The starting design was an antibody Fv modelled against the BolA-like protein of Guillardia theta. Every structure and binding outcome here is a prediction from computed complexes, and nothing was measured.

Target: MEKKQITPGLIENKLTQALDATLVKAEDLSDGCGMKFSILIVSPRFDGMPLVERHRAVHAALEKETPDIHALTLKCLTPQQHQAATAS

Starting design: VH: QVKLQQSGAEFVKAGASVKLSCKTSGYPPTVIFIHWVKQSPGQGLEWIGEIFPPSGSANYNQKFKGKATLTVDKSSSTAYMHLNSLTSEDSAVYYCTSLKTRSNSWGQGTTVTVSS VL: DIELTQSPLSLPVSLGDQASISCTSSQSLLDEFGYTYLHWYLQKPGQSPKLLIYTASKRASGVPDRFSGSGSGTDFTLKISRVEAADLGIYFCSQYLQTPLTFGGGTKLEIK

Computed backbone of the complex, before any changes:
């Protein structure tokens, strides 16, 4: 089996399905090398969940990918929090 | 509301293993993690760990690593906790729970009694 | 690990009394969203724990207004303005800020 390079599309698909997300935007900050990502995740399932648990859920959903990612920056918002952030 | 139905009481000998179940139901399922909590006689509540059902990824309290193993069967919406090498110190009521901040559901608890 | 210390461990009361239960955290439970992840549960005899108060001060659905939570940072209080028979049992505080999730040792509210 060959190991696929981690892409924004892979991340977006996995997180959308695992977290019932309404929006996932992943950006590869390593010029396409799949080693550094910035990810925005918007999910109604984060409501009432502290940030540490939101991050844990993302890492749990990407458990097979995280060993190969050297840097991961997350923004985990509810739809309400996302609306407030984009209104400014 | 998520509803959590746990398996029945277990009476087992020391050295044995037991597998407890926690079936989730409700409309729609909104739970991200299933948590397991131990309540020993005369003691408070201890968090054992949590499992993320979509991937089966588990996170454990260090005190319970090696003792408890968490798994999930997504097709039956059932979480499991396996306890190995039982001793009298494992005699307790074990709960599964959603532990959501604004609302949570607790199973009814499963009593495990370990005899020497 | 975040330690939660409850006092008193036993609180004998008469029906109609006020009751006050303390929970102290070994570190701040405030997150960057401005929420304090300290919760209160009641466990009646023979039952599972039930959520009473979330985020230090918010009552869970169906919880009467004679229950109130207060505090921030590390020091928290649960108050019951007029104790009823249905309020008897063991009260736990808990924190959900980080794993391992932890609980206070409990306070048994019982009749004098």
């Amino acid at each position: 089996m060959e190991k696929k390079q981690i892409t924004p599309g892979l991340i977006e698909n996995k997180l959308t399905q695992a977290l019932d997300a309404t929006l996932v935007k992943a950006e590869d900050l390593s010029d396409g090398c799949g080693m550094k990502f910035s990810i925005l995740i918007v999910s109604p399932r984060f409501d009432g969940m502290p940030l540490v648990e939101r991050h844990r859920a993302v890492h749990a959903a990407l458990e097979k990918e995280t060993p190969d990612i050297h840097a991961l920056t997350l923004k985990c918002l509810t739809p309400q929090q996302h609306q407030a952030a984009t209104a400014s | 509301q998520v509803k959590l139905q746990q398996s029945g009481a277990e009476f087992v000998k020391a050295g044995a293993s037991v597998k407890l179940s926690c079936k989730t139901s409700g409309y729609p399922p909104t739970v991200i993690f299933i948590h397991w909590v131990k309540q020993s006689p005369g003691q408070g509540l201890e968090w054992i760990g949590e499992i993320f059902p979509p991937s089966g990824s588990a996170n454990y309290n260090q005190k319970f690593k090696g003792k408890a193993t968490l798994t999930v069967d997504k097709s039956s919406s059932t979480a499991y906790m396996h306890l190995n090498s039982l001793t009298s110190e494992d005699s307790a009521v074990y709960y599964c729970t959603s532990l959501k901040t604004r609302s949570n559901s607790w199973g009814q608890g499963t009593t495990v009694t370990v005899s020497s | 690990d975040i330690e939660l210390t409850q006092s008193p461990l036993s609180l004998p009361v008469s029906l109609g009394d006020q009751a006050s239960i303390s929970c102290t955290s070994s570190q701040s439970l405030l997150d960057e969203f401005g929420y304090t992840y300290l919760h209160w549960y009641l466990q009646k005899p023979g039952q599972s724990p039930k959520l009473l108060i979330y985020t230090a001060s918010k009552r869970a659905s169906g919880v009467p207004d004679r229950f109130s939570g207060s505090g921030s940072g590390t020091d928290f209080t649960l108050k019951i303005s007029r104790v009823e028979a249905a309020d008897l049992g063991i009260y736990f505080c808990s924190q959900y800020l980080q794993t391992p999730l932890t609980f206070g040792g409990g306070t048994k509210l019982e009749i004098k």

Binder residues carry H: or L: for the heavy or light chain, and target residues have no prefix. Numbering is sequential along each chain rather than by an antibody scheme.

The heavy chain made most of the contact. CDR-H2 lay across the helical residues A18, L19, R56, A57, A60 and A61, with H:E50 salt-bridged to R56 but close to the like-charged E53. CDR-H1 reached from R45 over M49 to A57. CDR-H3 met the target's loop at D47 and G48, and CDR-L1 covered its continuation through P50 to L51.

## Round 1: H:F52Y + H:S55P

H:F52 sat against A18, L19, A57, A60 and A61, while H:S55 hydrogen-bonded to the A60 backbone. Predicted binding with the two swaps worsened greatly, and no reliable pose emerged. A hydroxyl in a nonpolar patch or proline's inability to donate a hydrogen bond could each have contributed.

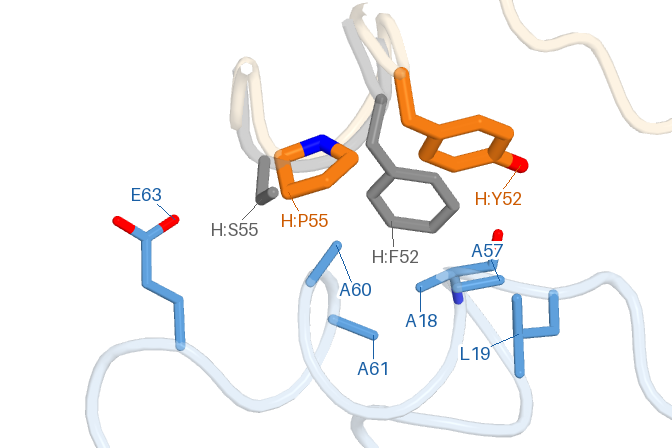
H:F52Y + H:S55P on the earlier pose near L19, A57 and A60, with old side chains gray, new ones orange and target residues blue. The close-ups each come from a single predicted structure, whose polar contacts are dashed; a bond that most other predictions lack is treated as absent in the text.

## Round 2: L:Y37M

L:Y37 rested on M49 and P50. Methionine was modelled in its place and appeared to impair binding. The pose became uncertain, perhaps because a flexible chain replaces a flat ring poorly against proline.

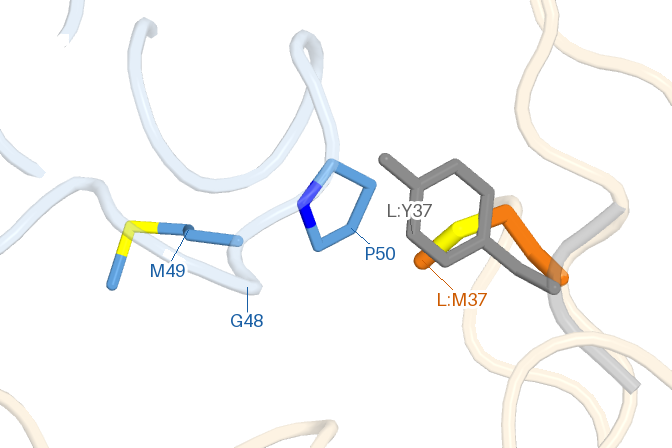
L:Y37M laid onto the earlier pose beside G48, M49 and P50.

## Round 3: L:T99S

L:T99, in CDR-L3, only grazed E53 and R56. The serine variant was predicted to be a far looser binder than the current lead and could not be placed confidently. Such light contacts do not explain why one methyl group cost so much.

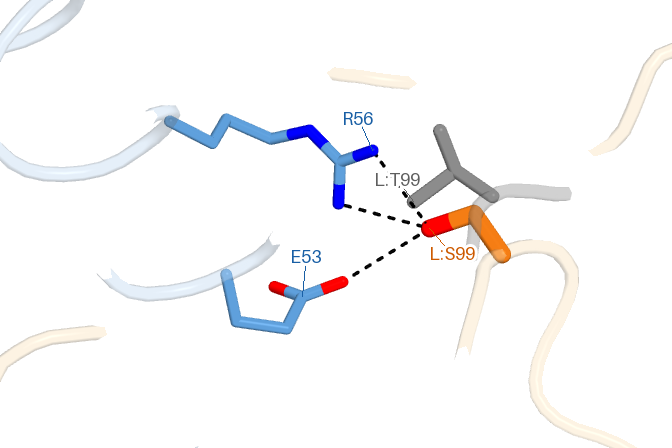
L:T99S with E53 and R56.

## Round 4: H:F33H

H:F33 lay against M49, R56 and A57. With histidine there, computed binding deteriorated sharply relative to the current lead, leaving no dependable pose. The smaller, more polar ring probably suited the methionine and alanine surface less well.

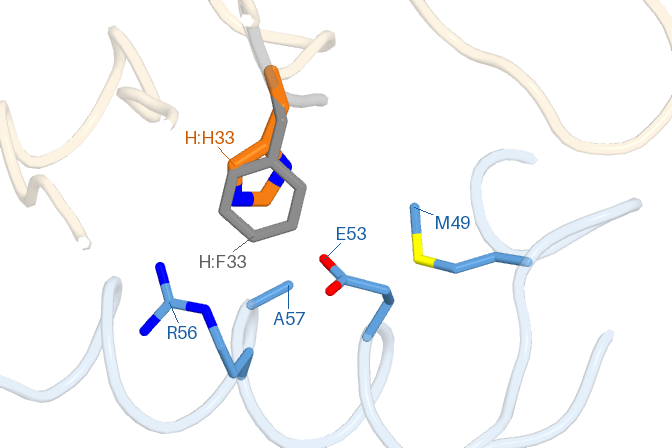
H:F33H laid onto the earlier pose among M49, E53, R56 and A57.

## Round 5: H:P54K + H:T101I

H:P54 touched A18, and H:T101, in CDR-H3, touched G48 and hydrogen-bonded to its backbone. Predicted binding with this pair improved, and it became the current lead.

H:K54 stayed on A18, and H:I101 stayed on G48 without the hydrogen bond. H:F33 gained contact with E53, and L:F33 with L77. Isoleucine may cover the exposed glycine backbone well, but neither swap was tested alone.

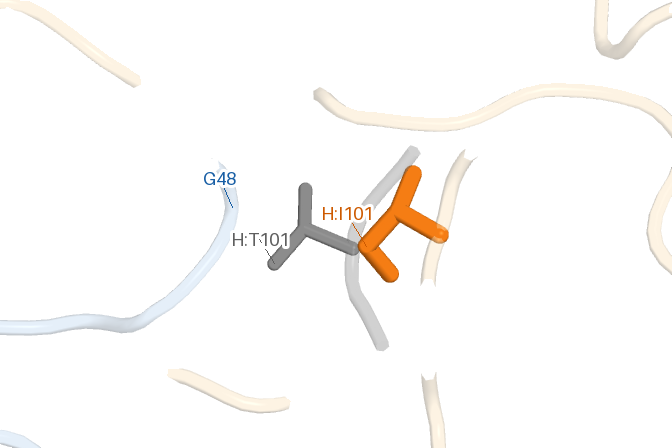
H:T101I beside G48, with the old binder laid onto the new pose.

## Round 6: L:F33N

L:F33, in CDR-L1, contacted L51, R54, L77 and Q81. Asparagine was modelled there and appeared to enhance binding, so it was carried forward.

L:N33 kept only L51, but L:D31 now packed against L51 and hydrogen-bonded to its backbone, while L:Y37 bonded to the M49 backbone. Removing the bulky ring probably let its neighbours settle onto the target's main chain.

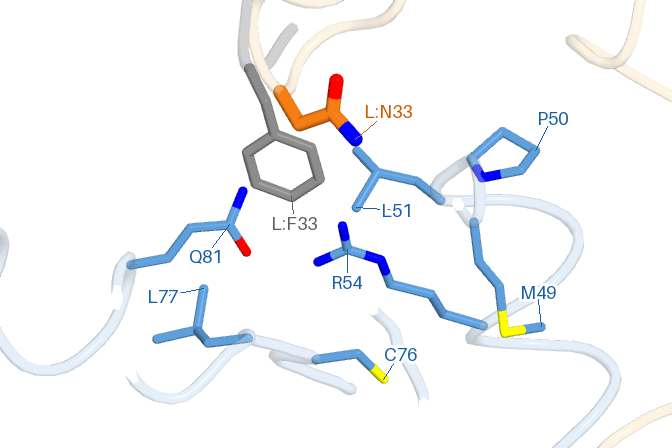
L:F33N with M49, P50, L51, R54, L77 and Q81.

## Round 7: H:K100R

H:K100, in CDR-H3, had no consistent contact with the target. The arginine variant was predicted to bind far more loosely than the current lead. H:R100 came close to R45, and repulsion between them plausibly outweighed a new contact between L:E32 and L51.

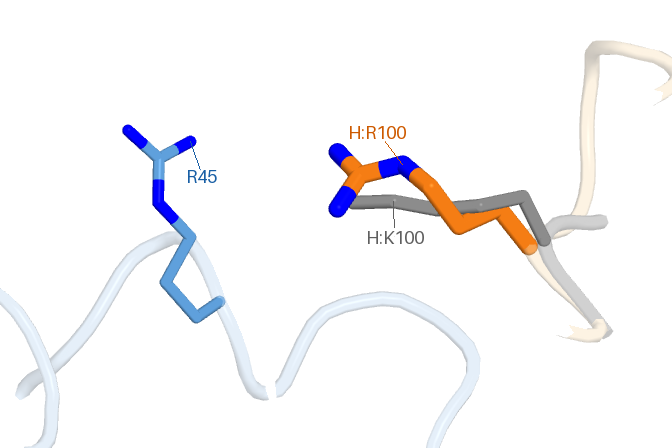
H:K100R with R45.

## Round 8: L:D31G

L:D31 lay against P50 and L51 and hydrogen-bonded to the L51 backbone. With glycine, computed binding deteriorated severely. The Fv took a different pose, in which L:G31 merely brushed T22, suggesting that the aspartate had helped hold CDR-L1 in register.

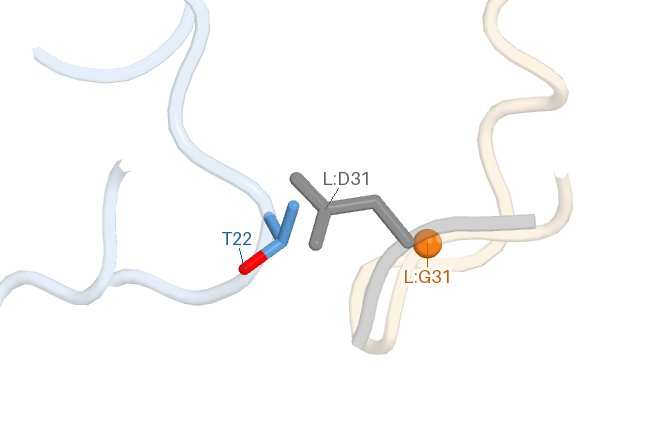
L:D31G near T22, with the old binder laid onto the new pose.

## Round 9: H:V31M + L:L97V

H:V31, in CDR-H1, made no steady contact, and L:L97, in CDR-L3, skimmed P50 and V52. Predicted binding with these swaps worsened greatly.

The pose shifted, with H:M31 on L19 and R45 and L:V97 just reaching V52. H:I32 lost L19, R45 and M49, although hydrogen bonds appeared from H:H35 to E53 and from H:K100 to the D47 backbone. Methionine may have displaced its better-placed neighbour, but the two swaps cannot be separated.

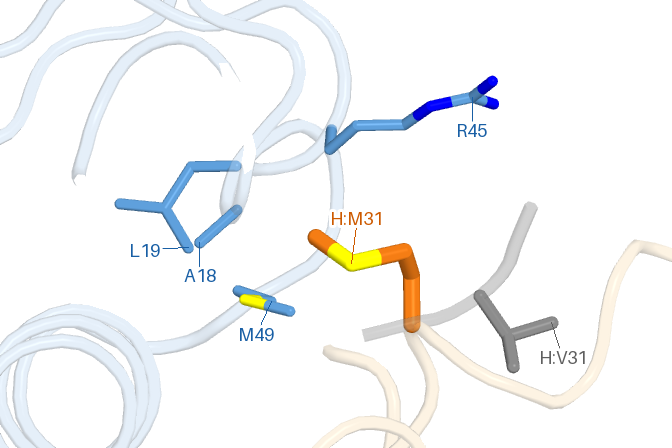
H:V31M with A18, L19, R45 and M49.

## Round 10: H:E50K + L:Y96L

H:E50 paired with R56 near E53, and L:Y96, in CDR-L3, rested on P50 and E53. Modelled together, the swaps appeared to impair binding severely.

The Fv adopted another pose, with H:K50 hydrogen-bonded to the R45 backbone and the L:L96 backbone bonded to R45. Lysine might have suited E53, but in the original pose it would also have faced R56. That repulsion, the loss of the tyrosine ring, or both may have been responsible.

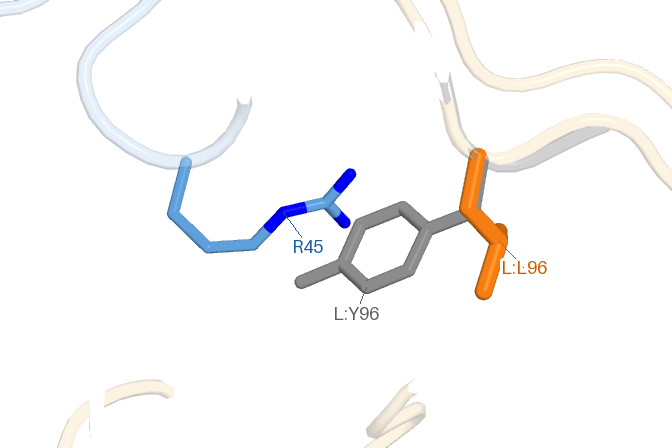
L:Y96L near R45, with the old binder laid onto the new pose.

## Round 11: H:T30D

H:T30, in CDR-H1, leaned on R45. The aspartate variant was predicted to be a looser binder than the current lead. H:D30 still touched R45 but formed no salt bridge, so it may have paid for partly desolvating a charge with little return.

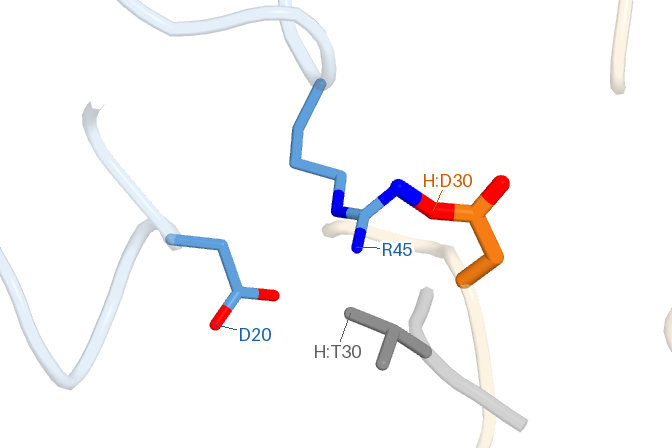
H:T30D with D20 and R45.

## Round 12: L:Y37N

L:Y37 covered M49 and P50 and by now also hydrogen-bonded to the M49 backbone. With asparagine, computed binding deteriorated sharply, and no trustworthy pose remained. Asparagine can donate a hydrogen bond, but probably lacked tyrosine's reach and packing surface.

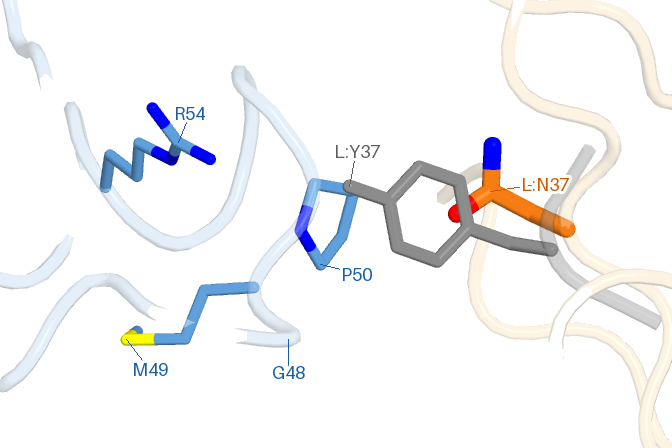
L:Y37N laid onto the earlier pose near G48, M49, P50 and R54.

## Round 13: L:Y37N + L:Y96D

Both tyrosines touched P50, with L:Y37 also on M49 and L:Y96 on E53. Predicted binding with the pair worsened greatly, and the placement was unresolved. L:Y37N had already caused a large drop alone, so any added penalty from an aspartate near E53 remained conjecture.

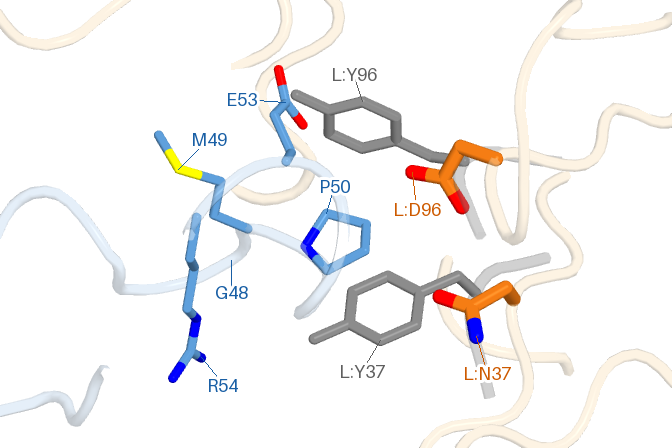
L:Y37N + L:Y96D with M49, P50, E53 and R54.

## Round 14: H:I32L + H:L99M

H:I32, in CDR-H1, contacted L19, R45 and M49, whereas H:L99, in CDR-H3, had no stable target contact. In the model, the two swaps appeared to enhance binding, and both entered the current lead.

H:L32 kept those partners and added F46, while H:M99 still made no steady contact. H:F52 picked up A57 again, and H:K54 gained a hydrogen bond to the A18 backbone. Leucine branches farther from the main chain and may fit this hydrophobic patch better, though an indirect contribution from H:M99 cannot be excluded.

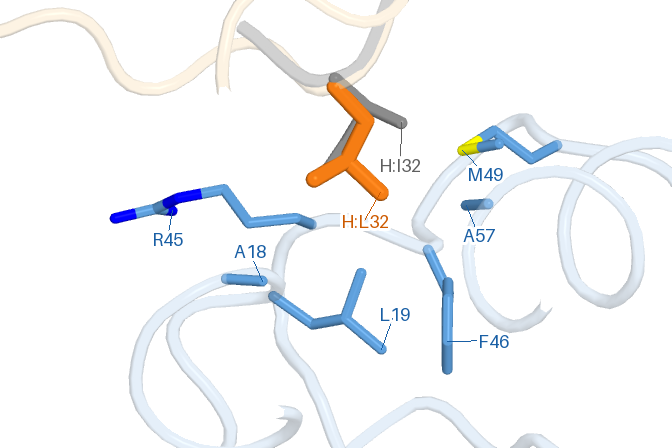
H:I32L among L19, R45, F46 and M49.

## Round 15: H:F52Y + L:E32L

H:F52 sat on L19, A57, A60 and A61, and L:E32, in CDR-L1, scarcely reached L51. The double variant was predicted to bind far more loosely than the current lead.

H:Y52 hydrogen-bonded to the A18 backbone and kept A60 and A61, but lost L19 and A57. L:L32 remained marginal, and a hydrogen bond from L:T99 to R56 disappeared. Satisfying the hydroxyl may have drawn the ring out of its hydrophobic seat.

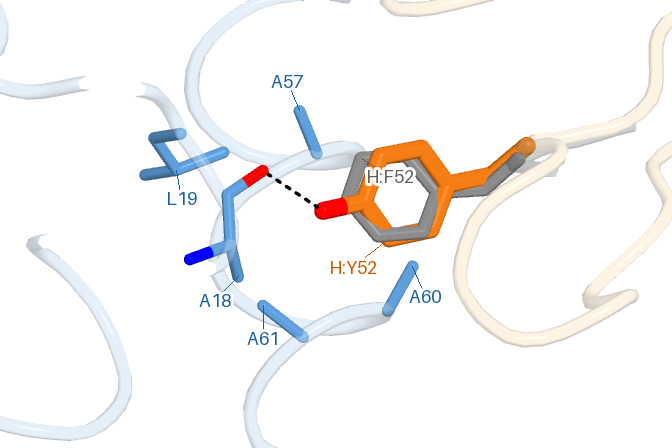
H:F52Y with A18, L19, A57, A60 and A61.

## Round 16: H:F52Y

This time H:F52, on L19 and the same three alanines, was changed alone. Relative to the current lead, computed binding deteriorated steeply, without a convincing pose. The hydroxyl was thus enough for a large predicted loss, probably because this patch is snug and nonpolar.

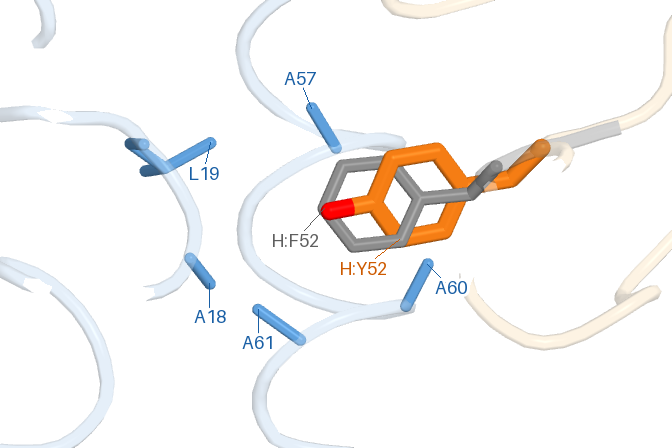
The single swap H:F52Y beside A18, L19, A57, A60 and A61.

## Round 17: H:F33H

H:F33 still lay against M49, R56 and A57 in the current lead. Predicted binding with histidine again worsened greatly, and the pose was again uncertain. The same result in two backgrounds suggested that this site needs a nonpolar ring.

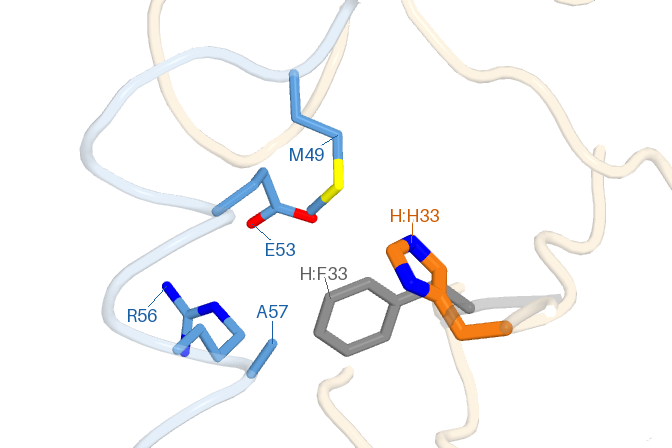
H:F33H laid onto the earlier pose beside M49, E53, R56 and A57.

## The final design and what the target wants

The best design came from round 14 and carried H:I32L + H:P54K + H:L99M + H:T101I + L:F33N. It was predicted to bind far better than the start, with a confidently modelled interface.

Final design: VH: QVKLQQSGAEFVKAGASVKLSCKTSGYPPTVLFIHWVKQSPGQGLEWIGEIFPKSGSANYNQKFKGKATLTVDKSSSTAYMHLNSLTSEDSAVYYCTSMKIRSNSWGQGTTVTVSS VL: DIELTQSPLSLPVSLGDQASISCTSSQSLLDENGYTYLHWYLQKPGQSPKLLIYTASKRASGVPDRFSGSGSGTDFTLKISRVEAADLGIYFCSQYLQTPLTFGGGTKLEIK

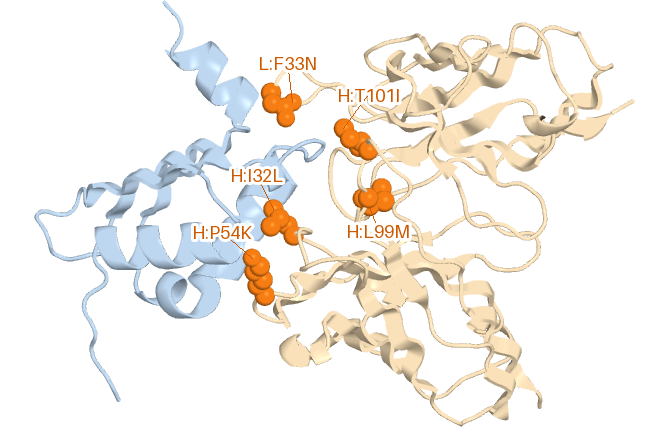
The whole final complex, with the target pale blue, the binder pale orange and side chains that differ from the start as orange spheres.

The predictions favored a nonpolar heavy-chain core: leucine at H:32 against L19, F46 and M49, phenylalanine at H:33 over M49, R56 and A57, and phenylalanine at H:52 on L19 and the helical alanines. On the light chain they favored tyrosine at L:37 and aspartate at L:31, which bonded to the backbone on either side of P50, with a small asparagine at L:33. Threonine was preferred to serine at L:99, where it ended up hydrogen-bonded to R56. L:Y96 also covered P50, though it was never changed alone.

Around this core, the final model had salt bridges from H:E50 to R56, H:R102 to D47 and H:K54 to D20. That lysine also bonded to the Q17 and A18 backbones, and H:I101 covered G48, but their separate contributions were not established.

The predictions argued against making either heavy-chain phenylalanine at 33 or 52 more polar, trimming L:D31 or L:Y37, and placing arginine at H:100 or aspartate at H:30, both near R45. Extra bulk at H:31 and charge reversal at H:50 also looked unfavorable, though only on the evidence of paired swaps.